# Shaping a nanobody against a STAS domain protein

Our target is a STAS domain-containing protein from the bacterial family Balneolaceae. Its site brings together a strand, the end of a helix and the loops following each.

The target sequence: MNIIDTHKEGQVLSVTIHSHFNLRTKNKIESRLTPGINKLTINLINCNFIDSEGVIFLHEWLKSGNDLLLKKPPPIFFEILEILELDDLWDLENIIIN

Our starting binder, a 122-residue nanobody: QVQLVESGGGLVQAGGSLRLSCAASGLTFSSYNLGWFRQAPGKEREFVAAIDLEGEPDYADSVKGRFTISRDNSKNTQYLQMNSLKPEDTAVYYCAALNALLDEFGGRTIYWGQGTQVTVSS

Predicted complex (target, then binder):
Amino acid sequence: MNIIDTHKEGQVLSVTIHSHFNLRTKNKIESRLTPGINKLTINLINCNFIDSEGVIFLHEWLKSGNDLLLKKPPPIFFEILEILELDDLWDLENIIIN
Amino acid sequence: QVQLVESGGGLVQAGGSLRLSCAASGLTFSSYNLGWFRQAPGKEREFVAAIDLEGEPDYADSVKGRFTISRDNSKNTQYLQMNSLKPEDTAVYYCAALNALLDEFGGRTIYWGQGTQVTVSS
Repeated sequence: MNIIDTHKEGQVLSVTIHSHFNLRTKNKIESRLTPGINKLTINLINCNFIDSEGVIFLHEWLKSGNDLLLKKPPPIFFEILEILELDDLWDLENIIIN
Repeated sequence: QVQLVESGGGLVQAGGSLRLSCAASGLTFSSYNLGWFRQAPGKEREFVAAIDLEGEPDYADSVKGRFTISRDNSKNTQYLQMNSLKPEDTAVYYCAALNALLDEFGGRTIYWGQGTQVTVSS
């Protein structure tokens, strides 16, 4: 079973995560992040869990000045953002799509 | 101490070919996503080519079909084969390496070489 599917076009890496967004999934995404990529689009429709490794990775991605789109993040994602006090730092309206 | 050293640049006639090399010390390319960028006078540094840990290459539209990136992890070296060169390819070419093994300790650090000049005459 593939834990993620990826596709690159231009400077965009598109990812679909099929189970958990955790350290293993983060590492697979990072193995595809070449120096020219500046936008990450992550489809979370099939992702039922994200942990702090996943959220911290996305935070560092945004801190580096890159673009992020998240499709259908699971409810736990928003709980972790609030706990980590990131919900006020992220431009959620422009990052999250449904 | 991390050091990336480019070589193989020079002067070439339009339509010609060059092969750039980038050798690394102080890091092991097998753990890095690699790339090439270029900067022409008065312009911002622009993406040229990249190759990831999966061995999948990616190219800027302006060089697709003419340039080929490759890596040889046993020699700690990456290469850019540049064919059908045009005057518009004239630039300083920079080797880049991004650590794909970074975890809770690091951000996204890109290591850069010093650059090698490529000049394509018409």

Numbering is sequential along each chain, not an antibody scheme. The target offers K8 on the strand, E30, S31 and R32 on the helix, then a loop from L33 to I37. The binder's CDR2 faces the charged residues, while its framework F37 and F47 meet that loop.

Every structure here is modelled, and every verdict on binding is a prediction, not a measurement. Each step makes substitutions in the best binder so far, which we call the reference.

## L to I at position 53, E to D at position 54

The binder's L53 makes a backbone hydrogen bond with target S31, and its E54 reaches target K28, S31 and R32. Under these substitutions, the predicted interface becomes weaker. The salt bridge to target K28 survives, but both hydrogen bonds to S31 go, perhaps through shorter reach or altered backbone geometry.

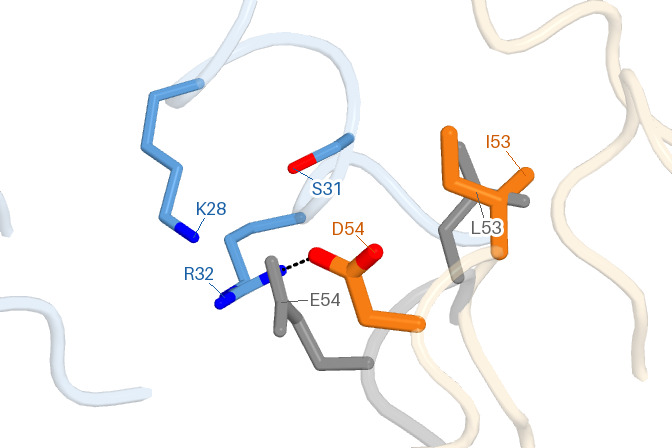
L to I at position 53 and E to D at position 54, with old side chains gray, new ones orange, and target K28, S31 and R32 blue. The close-ups each come from a single predicted structure, whose polar contacts are dashed; the text goes by what most predictions agree on, which may be fewer bonds.

## L to I at position 34, I to N at position 51

Both old residues only graze the target loop around T34. All told, this variant is expected to bind more weakly. Neither replacement gains a firm contact, and binder N33 loses several, so the originals may support it from within the fold.

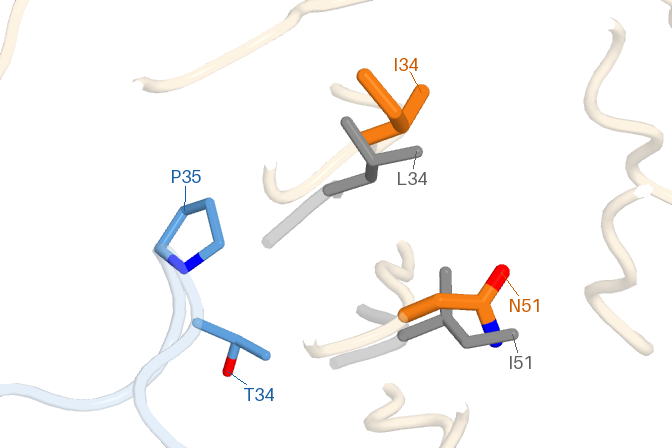
L to I at position 34 and I to N at position 51, with target T34 and P35.

## A to D at position 50

Binder A50 rests against target T34. The computed change in binding is a decrease. The new acid bonds to target K8 and T34, but binder D52 loses its own bridge to K8, suggesting that the two acids compete.

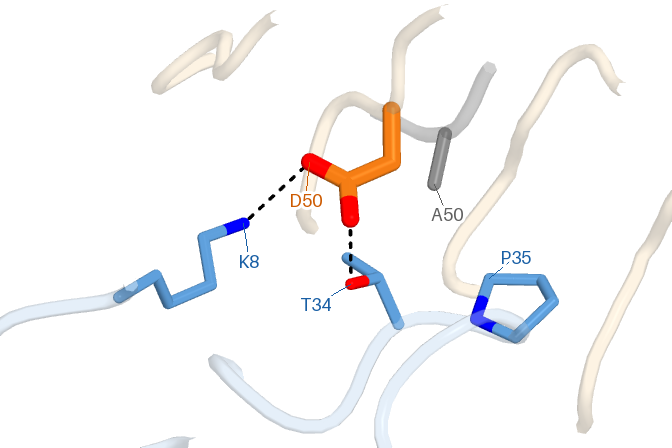
A to D at position 50, with target K8, T34 and P35.

## L to S at position 102, D to G at position 103

In the binder's CDR3, L102 brushes target K26 and E30, while position 103 has no lasting partner. Predicted binding after these substitutions is stronger, and both enter the reference. The serine merely skims target E30 and the glycine holds nothing, so contacts do not explain the gain.

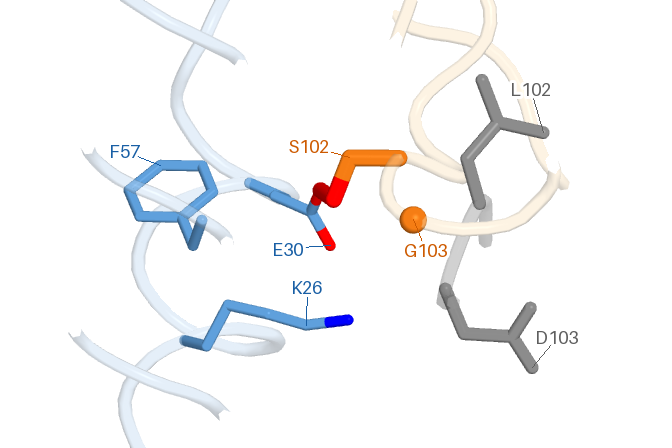
L to S at position 102 and D to G at position 103, with target K26, E30 and F57.

## L to Y at position 98

Binder L98 lies against target P35. The modelled effect is unfavorable for binding. The tyrosine reaches target S31 and T34 instead, the nanobody shifts, and its N33 loses two hydrogen bonds to the target backbone. The ring probably cannot fit where leucine sits.

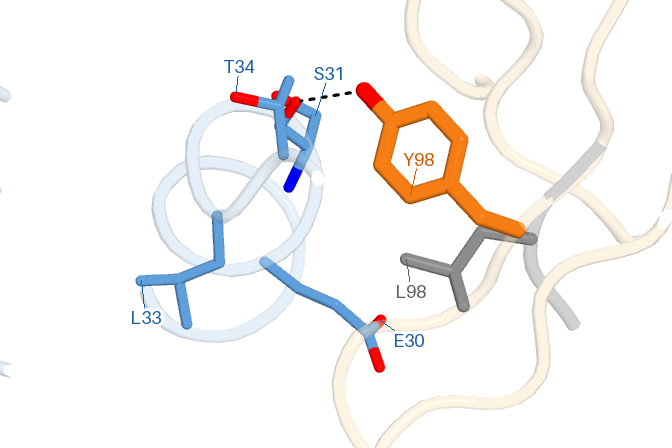
L to Y at position 98, with the old binder overlaid on the new pose, near target S31 and T34.

## L to Y at position 34, D to Q at position 52

Binder L34 hardly reaches the target, but binder D52 forms salt bridges with target K8 and R32. This variant is predicted to stick far worse than the reference. It finds no reliable placement; the lost charge, the added bulk or both could be responsible.

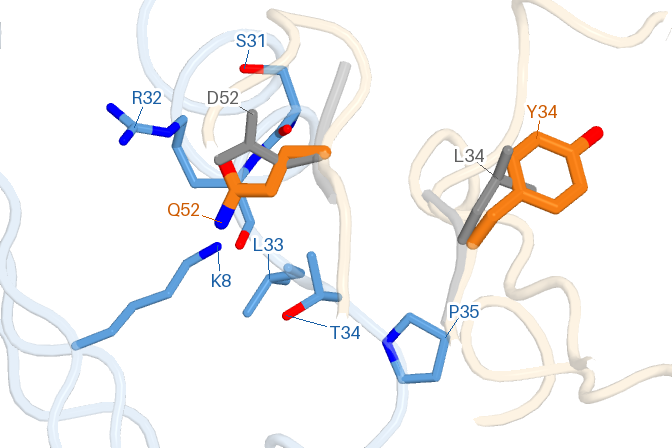
L to Y at position 34 and D to Q at position 52, overlaid on the earlier pose, near target K8, R32 and P35.

## D to N at position 58

Binder D58 sits at the fringe of target K8 and G10. Under this substitution, the computed interface becomes far stronger, and we carry it forward. The asparagine lies against target K8 and hydrogen-bonds to T34 and the G10 backbone. Binder E56 gains a salt bridge to target K8, although positions 53 and 54 lose their hydrogen bonds to target S31. An amide can donate hydrogen bonds where a carboxylate cannot, which likely suits this spot.

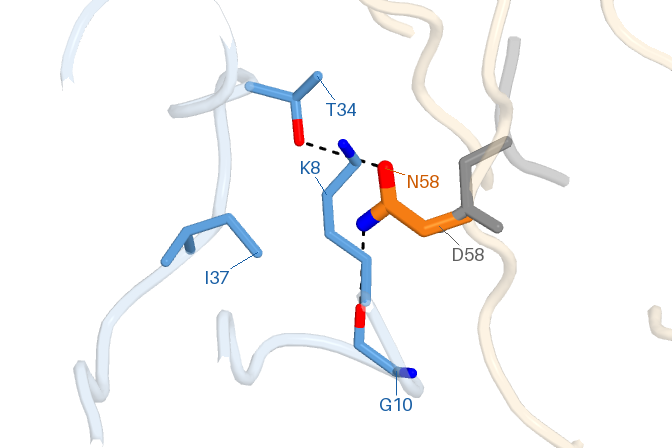
D to N at position 58, with target K8, G10, T34 and I37.

## G to R at position 107

Binder G107 has no regular contact with the target. Overall, the variant is predicted to bind about the same, so the reference stays. The arginine finds no partner either, though its neighbor R108 picks up target E30.

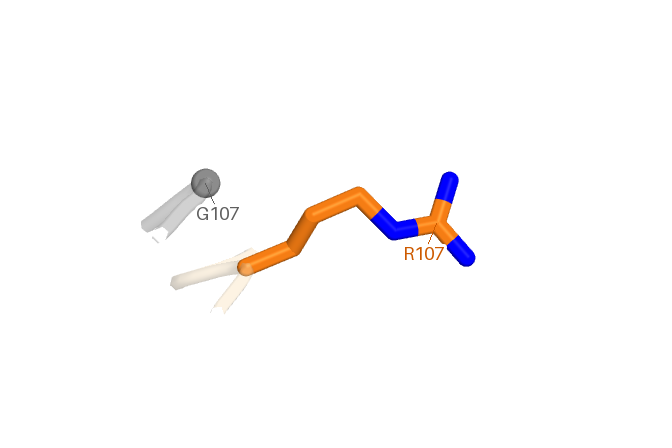
G to R at position 107, with no target residue close enough to show.

## A to L at position 96, G to D at position 103

Binder A96 touches target P35, and binder G103 grazes target K26, N27 and E30. Here we get a decrease in predicted binding. The leucine still meets P35, the restored aspartate holds nothing, and the binder even gains contacts elsewhere. Crowding, or repulsion from target E30, is possible, but the contacts leave the cause open.

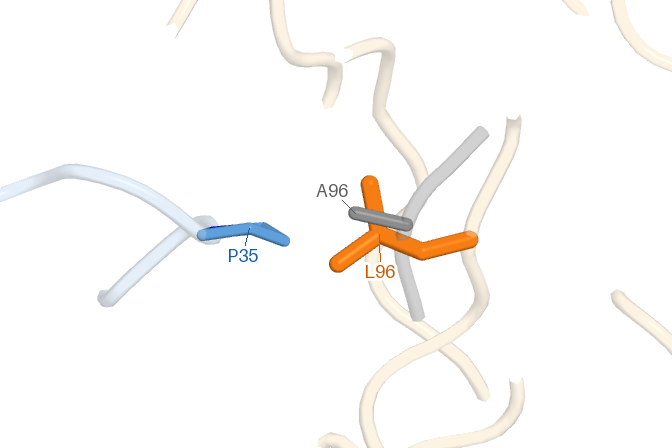
A to L at position 96, with target P35.

## G to L at position 35, L to R at position 53

Binder G35 and L53 lightly touch target P35 and S31, respectively. Modelled binding afterwards is far weaker. No convincing arrangement emerges. Position 35 may lack room for a side chain, though we cannot separate the two substitutions.

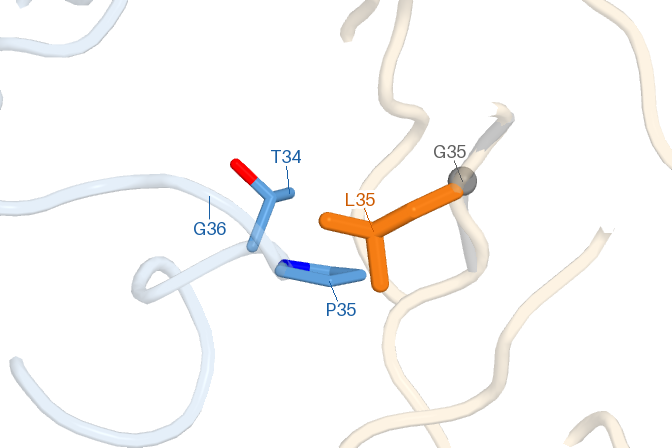
G to L at position 35, overlaid on the earlier pose, with target T34, P35 and G36.

## G to R at position 103

We return to the glycine skirting target K26, N27 and E30. The predicted effect is roughly neutral, and we keep glycine. The arginine makes no lasting contact, so it probably faces solvent.

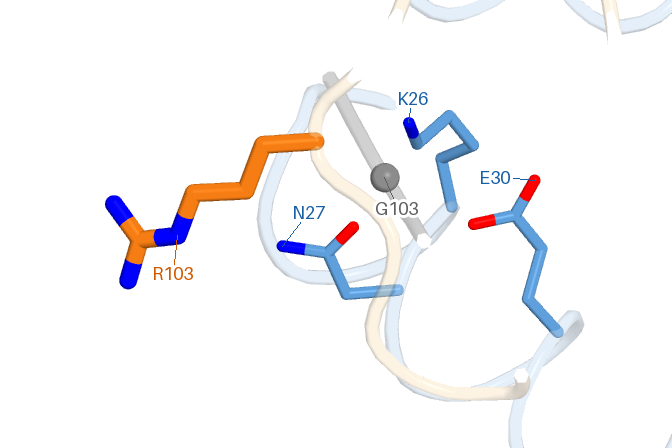
G to R at position 103, with target K26, N27 and E30.

## A to H at position 50, G to Y at position 103

The alanine sits against target T34, and the glycine lies loosely by target E30. The binder bearing both substitutions is expected to hold on far worse than the reference. Its placement becomes uncertain. Since position 103 tolerates a large arginine, crowding at position 50 seems the likelier cause, though it is not isolated.

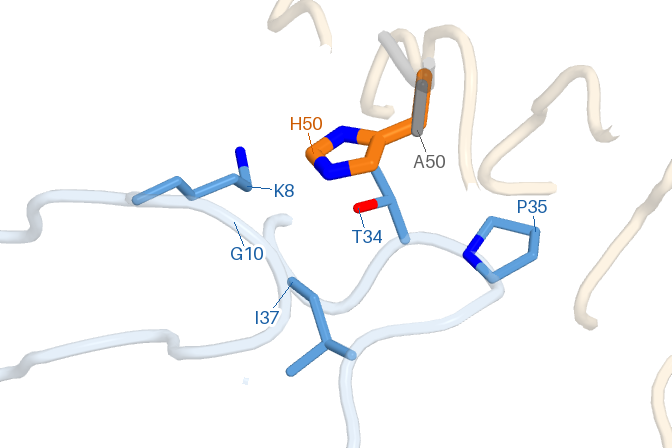
A to H at position 50, with target K8, G10, T34 and I37.

## D to E at position 52

Binder D52 pairs with both target K8 and R32. With this substitution, the predicted interface becomes far weaker. Both salt bridges persist, yet binder E56 loses its bridge to target K8, binder N58 its hydrogen bond to target T34, and binder E54 its contact with target R32. One extra methylene apparently disturbs the surrounding network.

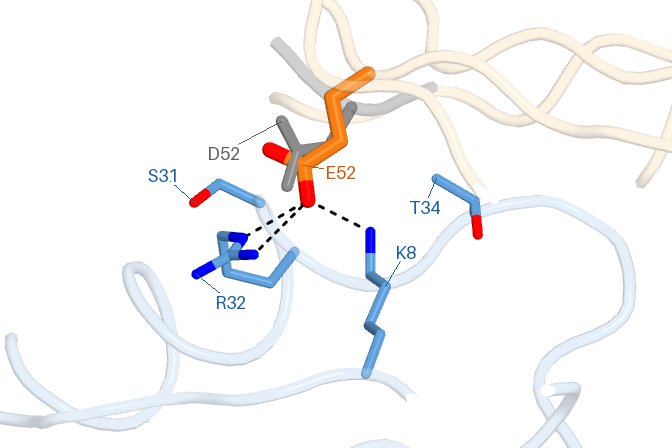
D to E at position 52, with target K8, S31, R32 and T34.

## L to T at position 53, R to I at position 108

Binder L53 brushes target S31, and binder R108 brushes target E30 and W61. On balance, the variant is computed to bind much as before, and the reference stands. Neither replacement engages the target, and presumably such faint contacts cost little to lose.

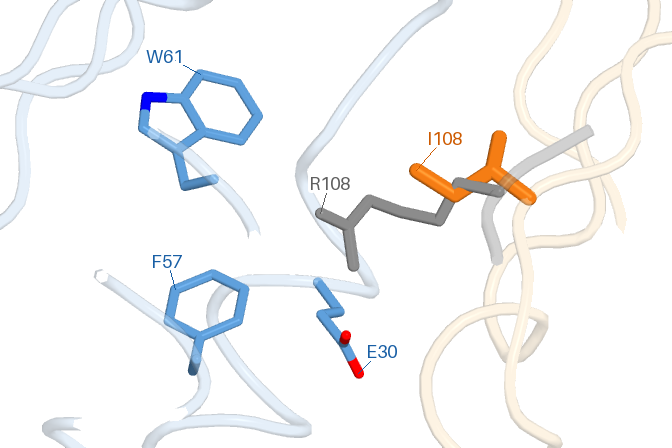
R to I at position 108, with target E30, F57 and W61.

## L to I at position 53, L to F at position 101

Binder L53 just reaches target S31, while binder L101 has no stable partner. Predicted binding shows an increase, and both substitutions join the reference. Each new residue only grazes S31, but binder E56 and R108 gain hydrogen bonds to the backbone of target K8 and E30, respectively. The benefit looks indirect, and neither substitution can claim it alone.

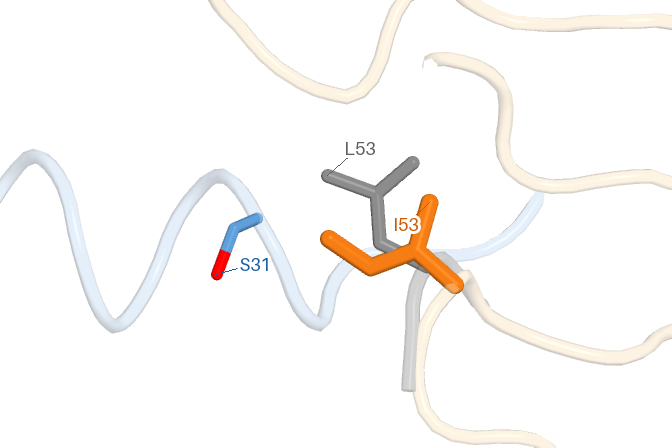
L to I at position 53, with target S31.

## A to Q at position 50, Y to F at position 59

Binder A50 leans on target T34, and binder Y59 skims target G10. This binder is predicted to stick far worse than the reference. It shifts, the glutamine makes only glancing contacts, the phenylalanine makes no steady ones, and binder F37, E54 and E56 each lose an interaction. That would fit limited room at position 50, although position 59 may contribute.

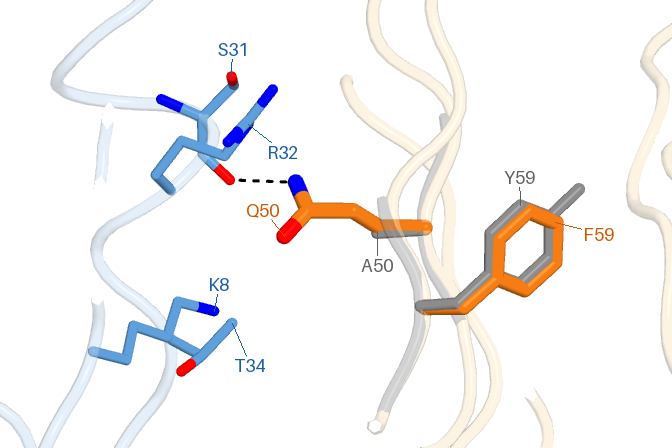
A to Q at position 50 and Y to F at position 59, with the old binder overlaid on the new pose, near target K8, S31, R32 and T34.

## What this target wants

The best design carries L to I at position 53, D to N at position 58, L to F at position 101, L to S at position 102 and D to G at position 103. Its interface is confidently modelled, and its predicted binding is far stronger than at the start.

Its sequence: QVQLVESGGGLVQAGGSLRLSCAASGLTFSSYNLGWFRQAPGKEREFVAAIDIEGEPNYADSVKGRFTISRDNSKNTQYLQMNSLKPEDTAVYYCAALNAFSGEFGGRTIYWGQGTQVTVSS

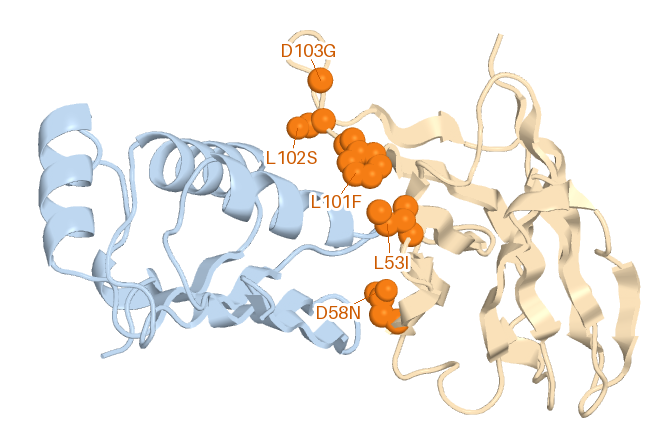
The final complex, with the target pale blue, the binder pale orange and the changed side chains as orange spheres.

The predictions favor a precisely spaced polar network in CDR2. Binder D52 and E56 supply acids for target K8 and R32, while a neutral amide at position 58, the clearest single gain, bonds to target G10 and T34. Nearby, binder N33 holds the backbone of target S31 and L33, and binder K64 pairs with target E9.

Along the target loop, they favor snug nonpolar contacts: a small alanine at position 50 against T34, and binder F37 and L98 against P35. Binder S102 and R108 hydrogen-bond to target E30, although this end of CDR3 appears more forgiving.

They disfavor lengthening the acid at position 52, adding an acid at position 50, and placing tyrosine at position 98. Paired substitutions also suggest caution with bulk at positions 34, 35, 50 and 96. In these models, a new contact is worth little if it unsettles its neighbors.